Student: The starting design is a nanobody against a bacterial ChrR-like cupin domain-containing protein.

The target is: MSKHAVKYWNVLSESSRNRWQALEQTNGMIEQVTLSKDDATGEYTRLTRFKSGADTSSFGSDRHPYPEEIFIISGRLYDQTNKAWLEQGHYANRLPGEAHGPFFCEQECIVLEISTSKTL

The nanobody is: AVQLQASGGGFVQPGGSLRLSCAASGFKHPLKGVGWFRQAPGKEREFVSAISAVYPSSYYADSVKGRFTISRDNSKNTVYLQMNSLRAEDTATYYCARLQSAFSRRYDGEEDYDVWGQGTQVTVSS

The predicted pose of the binder on its target:
């Protein structure tokens, strides 16, 4: 993200694909782009792309001490811990310590992820 | 049971170097990330450095930037902390810990870690 990010950025456009960063140890199957971040607090707004056939079972389930809101932008993603398909339009607010994943998807899934201050 | 083993501590003169190791065993899954903390006698434990399994960045406390380097060897499921230009104020028990989230970008709080190793003593004295 540049210091003067483009105002009304279409991050999903094909011309923006090179702004997405593949996560290490995911065999290129998971990409992520940060839309905004507060370096002092670690709060973020980001998109995560799970490519067709992505499966995070090798990482096991995940949990963290801060809250995270998610919204499924497109596709769907299976949460193995919660035994549920998360489909386009699904929203969740994961509380601190709440277990989730591992995930898999059949077709590409794009998830908006927002982290804010720790909830007490 | 998941275990972390910190090692490589010892006695060193100011300006010297040591390399600490954090070896993992009993894990069903690769390490999500590792953080190093240290505690001097009579002081609170403080963050030193962390490395993520999935993000390319490493994190350092300001007091160690430029002197310490964290790295990992995935083939050995081991993380290293190279400590150069050691000073008396680096004297402490050093602990390594596993990040509880693979996809977190927060590294400097003890609450971000769920498995802690035994400490290894580093003593820097003339």
């Amino acid at each position: 993200m540049s210091k003067h990010a483009v105002k009304y950025w279409n991050v999903l456009s094909e011309s923006s694909r090179n702004r997405w960063q593949a996560l290490e140890q995911t065999n290129g199957m998971i990409e992520q782009v940060t839309l905004s971040k507060d370096d002092a607090t670690g709060e973020y707004t980001r998109l995560t792309r799970f490519k067709s056939g992505a499966d995070t079972s090798s990482f096991g389930s995940d949990r963290h001490p801060y809250p995270e809101e998610i919204f499924i932008i497109s596709g769907r993603l299976y949460d193995q811990t919660n035994k549920a398909w998360l489909e386009q339009g699904h929203y969740a607010n994961r509380l601190p310590g709440e277990a989730h994943g591992p995930f898999f998807c059949e077709q590409e899934c794009i998830v908006l992820e927002i982290s804010t201050s720790k909830t007490l | 049971a998941v275990q972390l083993q910190a090692s490589g501590g010892g006695f060193v003169q100011p300006g010297g170097s040591l390399r600490l190791s954090c070896a993992a065993s009993g894990f069903k899954h690769p390490l999500k990330g590792v953080g190093w903390f240290r505690q001097a006698p009579g002081k609170e434990r403080e963050f030193v450095s962390a490395i993520s399994a999935v993000y390319p960045s490493s994190y350092y406390a300001d007091s160690v930037k430029g002197r310490f380097t964290i790295s990992r060897d995935n083939s050995k499921n081991t993380v290293y902390l190279q400590m150069n230009s050691l000073r008396a104020e680096d004297t402490a028990t050093y602990y390594c810990a596993r990040l509880q989230s693979a996809f977190s970008r927060r590294y400097d709080g003890e609450e971000d870690y769920d498995v802690w190793g035994q400490g290894t003593q580093v003593t820097v004295s003339s």

How does it sit?

Tutor: All structures and binding outcomes here are predictions, with no experiments behind them. Numbering runs sequentially along each chain. In CDR1, H29 lies against target S58, F59 and G60, and K32 forms a salt bridge with target D62. In CDR2, V54 meets target E24 and F59, while Y55 meets target L23 and Q32. CDR3 runs along target D62 to Y66, with its R105 near target K37.

Student: What's the binding outcome of V54->D?

Tutor: A predicted reduction. Valine rests against target F59 and shares a backbone hydrogen bond with target E24. Aspartate loses both contacts, and neighbouring Y55 lets go of target L23 and its bond to Q32. A charge probably suits this hydrophobic spot poorly.

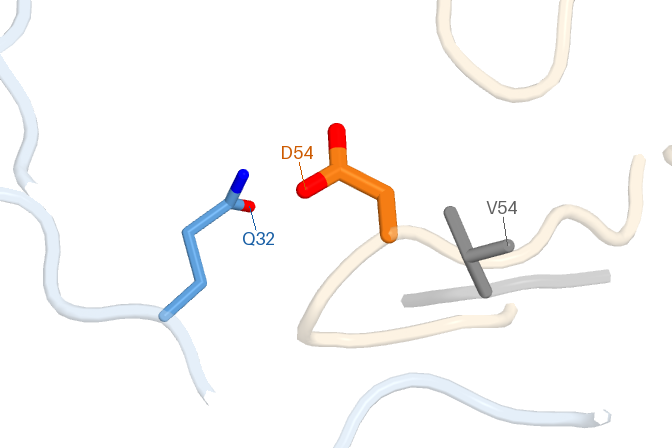
V54->D near target Q32, with the old binder overlaid on the new pose, the old side chain gray, the new orange and target residues blue. Dashes in these pictures mark polar contacts in a single prediction; the text counts only contacts that most of the models share.

Student: Is Y59->N/S101->F/F103->L/R105->A an upgrade or a downgrade?

Tutor: A large predicted downgrade, with no reliable placement of the nanobody. In the parent, S101 hydrogen-bonds to target D62, and F103 nestles against target L23 and F59. Disturbing these could be costly, but the four changes can't be separated.

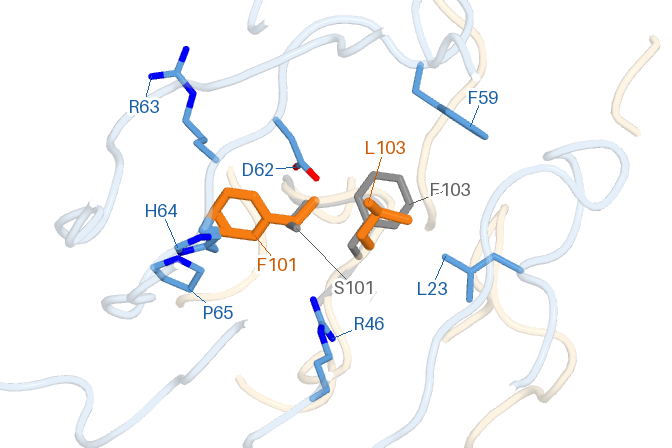
F103->L and S101->F, with target L23, F59, D62 and H64.

Student: Would P30->K disrupt binding?

Tutor: No, it enhances predicted binding and becomes the parent. Proline only grazes target S58. Lysine lies along target S58 and F59, hydrogen-bonds to the backbone of target Q25, and pairs its own backbone with that of S58. Unlike proline, it has a backbone NH to donate, which may help.

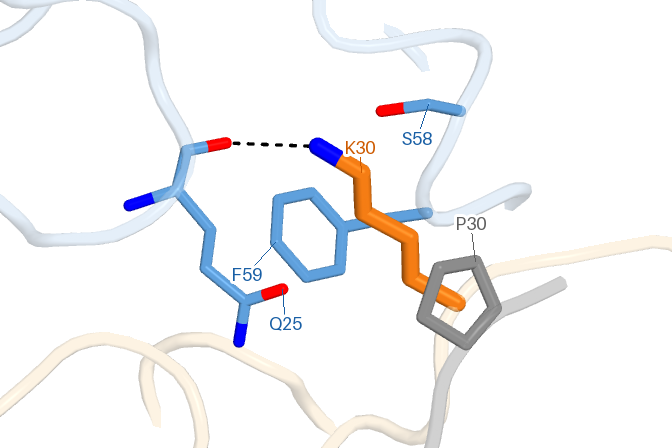
P30->K beside target Q25, S58 and F59.

Student: Does the S101->D variant lose affinity?

Tutor: No, predicted affinity is about preserved, and the parent stays. Aspartate still touches target D62 and H64, but swaps the hydrogen bond to D62 for a close approach of like charges. The contacts don't explain why that costs so little.

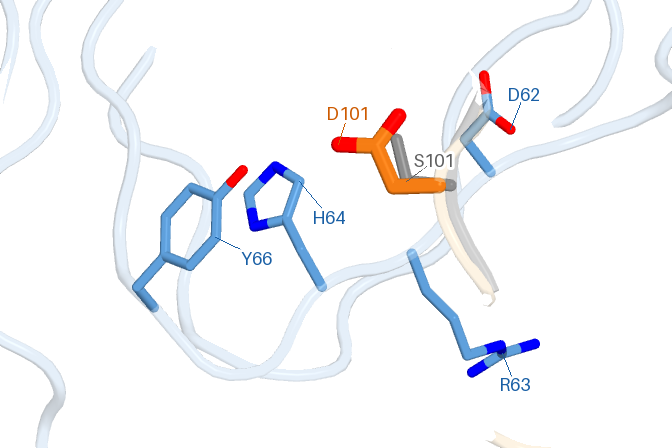
S101->D beside target D62 and H64.

Student: What comes of V54->I/A102->S/R105->V/R106->F?

Tutor: A large reduction in modelled binding. I54 keeps valine's contacts, and F106 gains some around target Y66. However, S102 loses alanine's contact with target F59, and V105 drops the hydrogen bonds that arginine makes in this parent to target G42, Y66 and S115. Either loss may contribute.

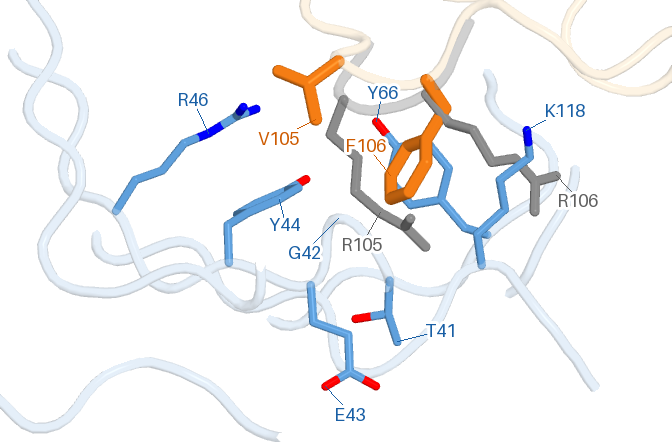
R105->V and R106->F, with target G42, Y44, Y66 and K118.

Student: Is K28->D/H29->V/V54->I/R106->F a step up or down?

Tutor: A step down in predicted binding. Position 28 has no steady contact either way, I54 behaves like valine, and F106 again adds contacts. But V29 leaves target S58 to G60, and binder K30 loses its hydrogen bonds, so a loosened CDR1 is one plausible cause.

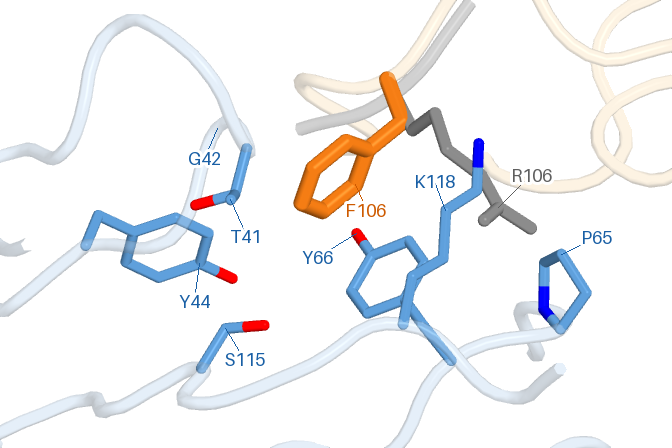
R106->F among target G42, Y44, Y66 and K118.

Student: Would A102->I disrupt binding?

Tutor: No, computed binding improves, and this becomes the parent. The CDR3 residue keeps its backbone bond to target D62 and its contact with F59, and now reaches target T56. The larger hydrophobic group probably fills spare room, outweighing the loss of binder K32's salt bridge and K30's bond to target Q25.

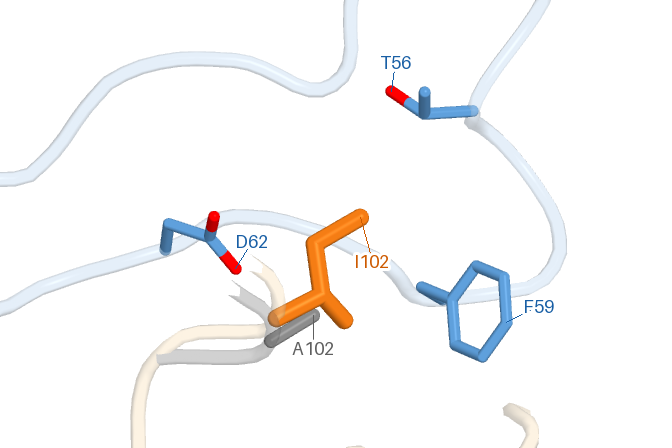
A102->I with target T56, F59 and D62.

Student: Does H29->D cost affinity?

Tutor: No, expected affinity is about level, and the parent keeps histidine. Aspartate gives up target S58 but stays against F59 and G60, so the ring seems dispensable.

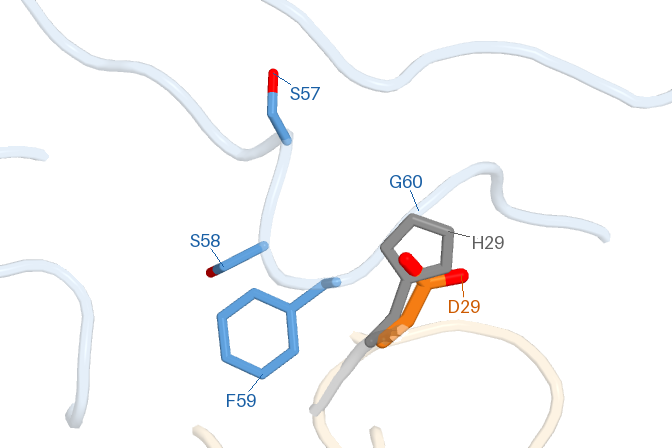
H29->D alongside target S57 to G60.

Student: What's the outcome of H29->V/V54->I/S104->G/R106->F?

Tutor: A reduction in predicted binding. V29 loses target G60, positions 54 and 104 keep much the same contacts, and F106 settles against target T41, G42 and Y66. No cause stands out from these contacts.

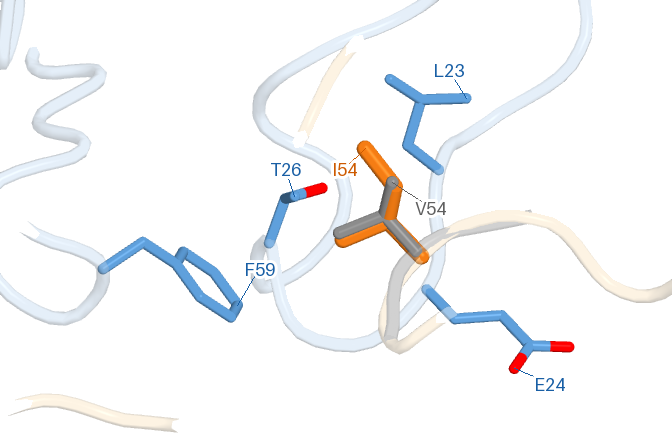
V54->I with target L23, E24 and F59.

Student: Is V54->T an upgrade or a downgrade?

Tutor: A predicted downgrade. Threonine has valine's shape, with a hydroxyl replacing one methyl. Here it loses target F59 and the backbone bond to E24, and only brushes L23, suggesting that the added polarity unsettles CDR2 in this parent.

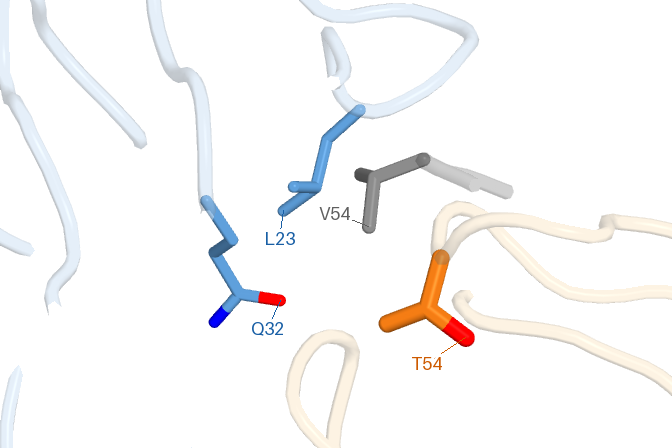
V54->T near target L23 and Q32, with the old binder overlaid on the new pose.

Student: Would R106->F alone disrupt binding?

Tutor: Yes, modelled binding suffers. Arginine only skims target P65, whereas phenylalanine lies against target T41, G42 and Y66, so the contacts don't explain the drop. This change may also have burdened the earlier variants containing it.

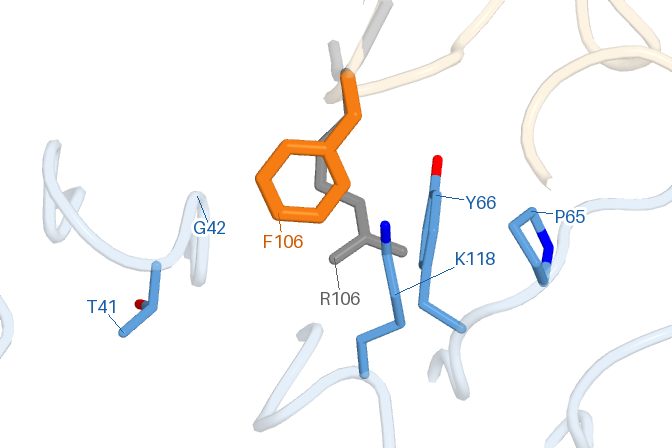
R106->F with target T41, G42, P65 and Y66.

Student: Does V54->T/R105->E/D108->T/D112->E lose affinity?

Tutor: No, it gains predicted affinity, and all four changes enter the parent. R105 sits near the positive target residues K37 and R46, and glutamate replaces that repulsion with a salt bridge to K37. This is a plausible source of the gain, though no variant isolates it. T108 makes no steady contact, and E112 still touches target P65. T54, unfavourable alone, here holds on to target E24 and F59.

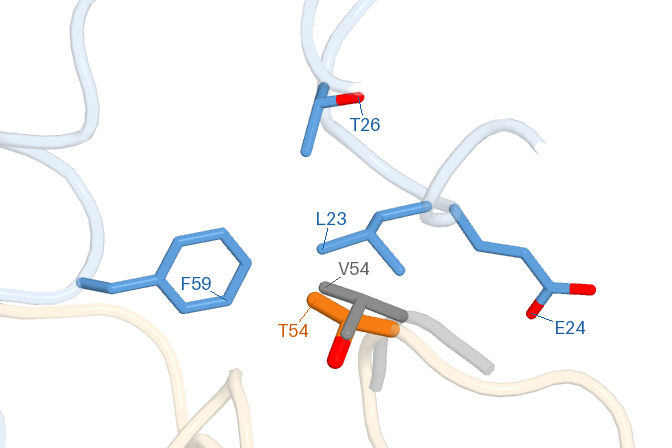
V54->T with target L23, E24, T26 and F59.

Student: What happens with K30->S/Q100->D/I102->M/R106->Q?

Tutor: Predicted binding falls sharply, and no dependable pose emerges. The variant removes K30 and I102, both earlier gains, along with Q100, which lies against target R63 and H64, and R106, now bonded to the backbone of target G42. The blame can't be apportioned.

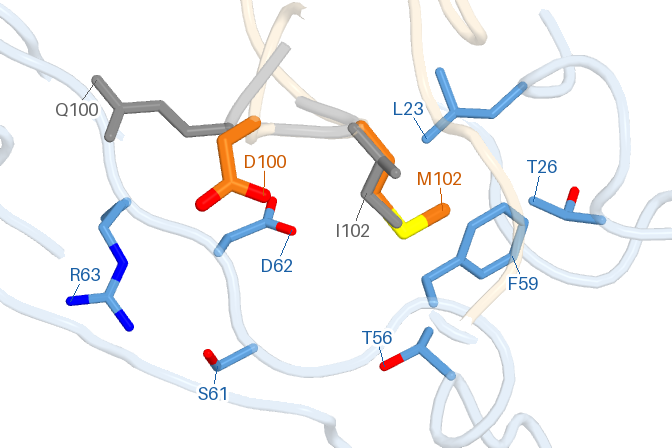
I102->M and Q100->D, with target T56, F59, D62 and R63.

Student: Is S101->L an upgrade or a downgrade?

Tutor: A large predicted downgrade, leaving the pose uncertain. Leucine cannot supply serine's hydrogen bond to target D62. Since aspartate is tolerated without that bond in an earlier parent, the likelier problem is hydrophobic bulk in a tight, polar spot.

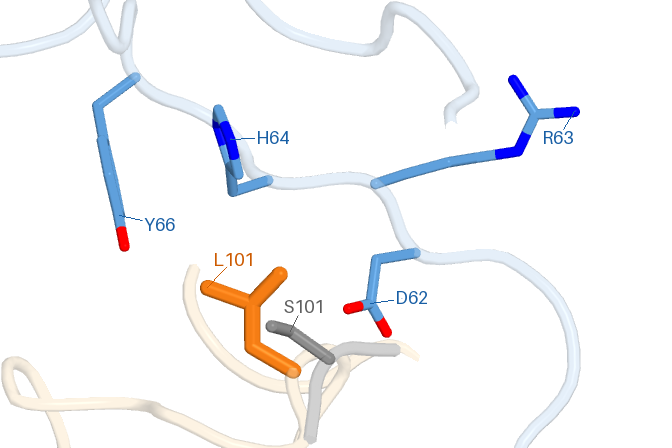
S101->L with target D62, R63, H64 and Y66.

Student: Would Y55->A disrupt binding?

Tutor: Yes, computed binding is badly disrupted. Tyrosine covers target L23 and hydrogen-bonds to Q32. Alanine does neither, touching target Q21 instead, and nearby binder A53 loses target Q25 and F59. The tyrosine appears to anchor CDR2.

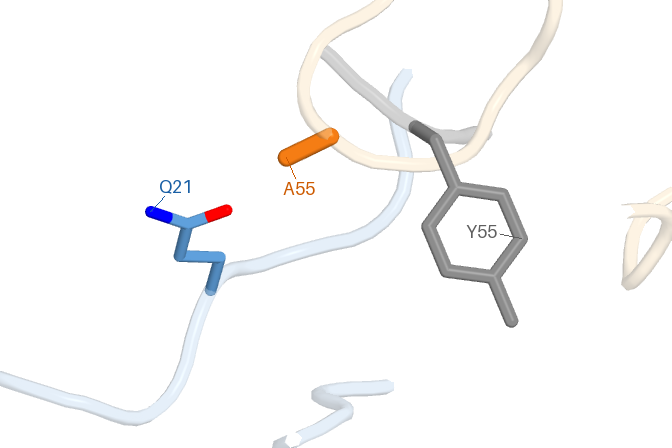
Y55->A near target Q21, with the old binder overlaid on the new pose.

Student: Does H29->T/Y55->W/I102->N/S104->W lose affinity?

Tutor: Yes, much predicted affinity is lost. W55 keeps target L23 and the bond to Q32, but T29 loses target S58 and G60, N102 loses target T56, and W104 hardly reaches target Y66. Several losses may add up.

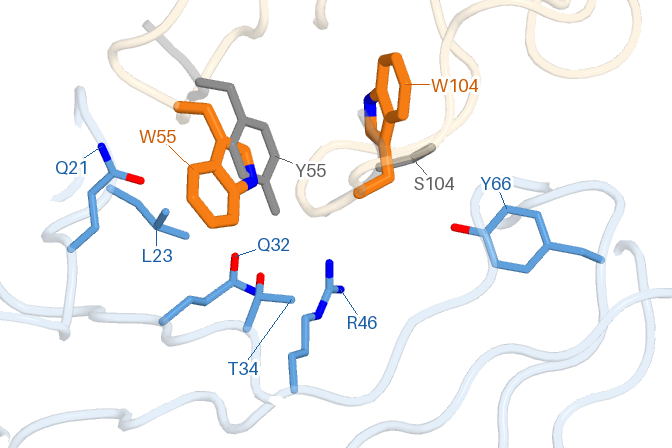
Y55->W and S104->W, with target L23, Q32, R46 and Y66.

Student: Which design comes out best?

Tutor: The one carrying P30->K/V54->T/A102->I/R105->E/D108->T/D112->E. Its predicted binding is far better than the starting design's, and its interface is confidently modelled.

Its sequence is: AVQLQASGGGFVQPGGSLRLSCAASGFKHKLKGVGWFRQAPGKEREFVSAISATYPSSYYADSVKGRFTISRDNSKNTVYLQMNSLRAEDTATYYCARLQSIFSERYTGEEEYDVWGQGTQVTVSS

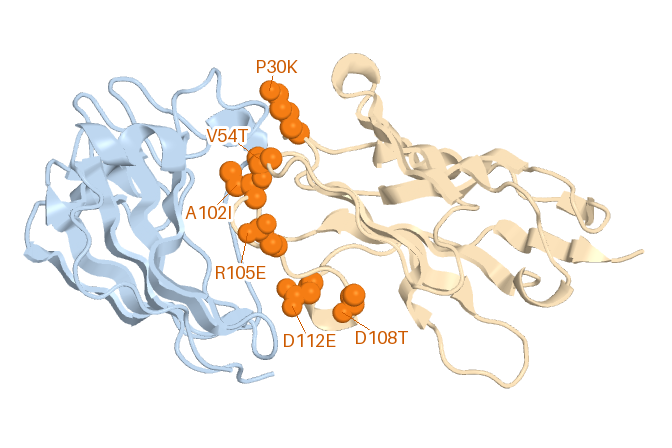
The final complex, with the target pale blue, the binder pale orange and side chains that differ from the start as orange spheres.

Student: So what does this target want from a binder?

Tutor: The predictions favor surrounding target F59 with all three loops. The clearest gains are lysine at binder position 30, with its backbone bonded to target S58, and hydrophobic isoleucine at 102, reaching target T56. They also favor tyrosine at 55, against target L23 and Q32, and a small polar residue at 101, beside target D62. Glutamate at 105, facing target K37, looks useful, though its support comes from a combined change.

They disfavor leucine at 101, alanine at 55, aspartate at 54 and, despite its added contacts, phenylalanine at 106. Position 54 should keep its hold on target E24 and F59, which valine does consistently and threonine only in some settings.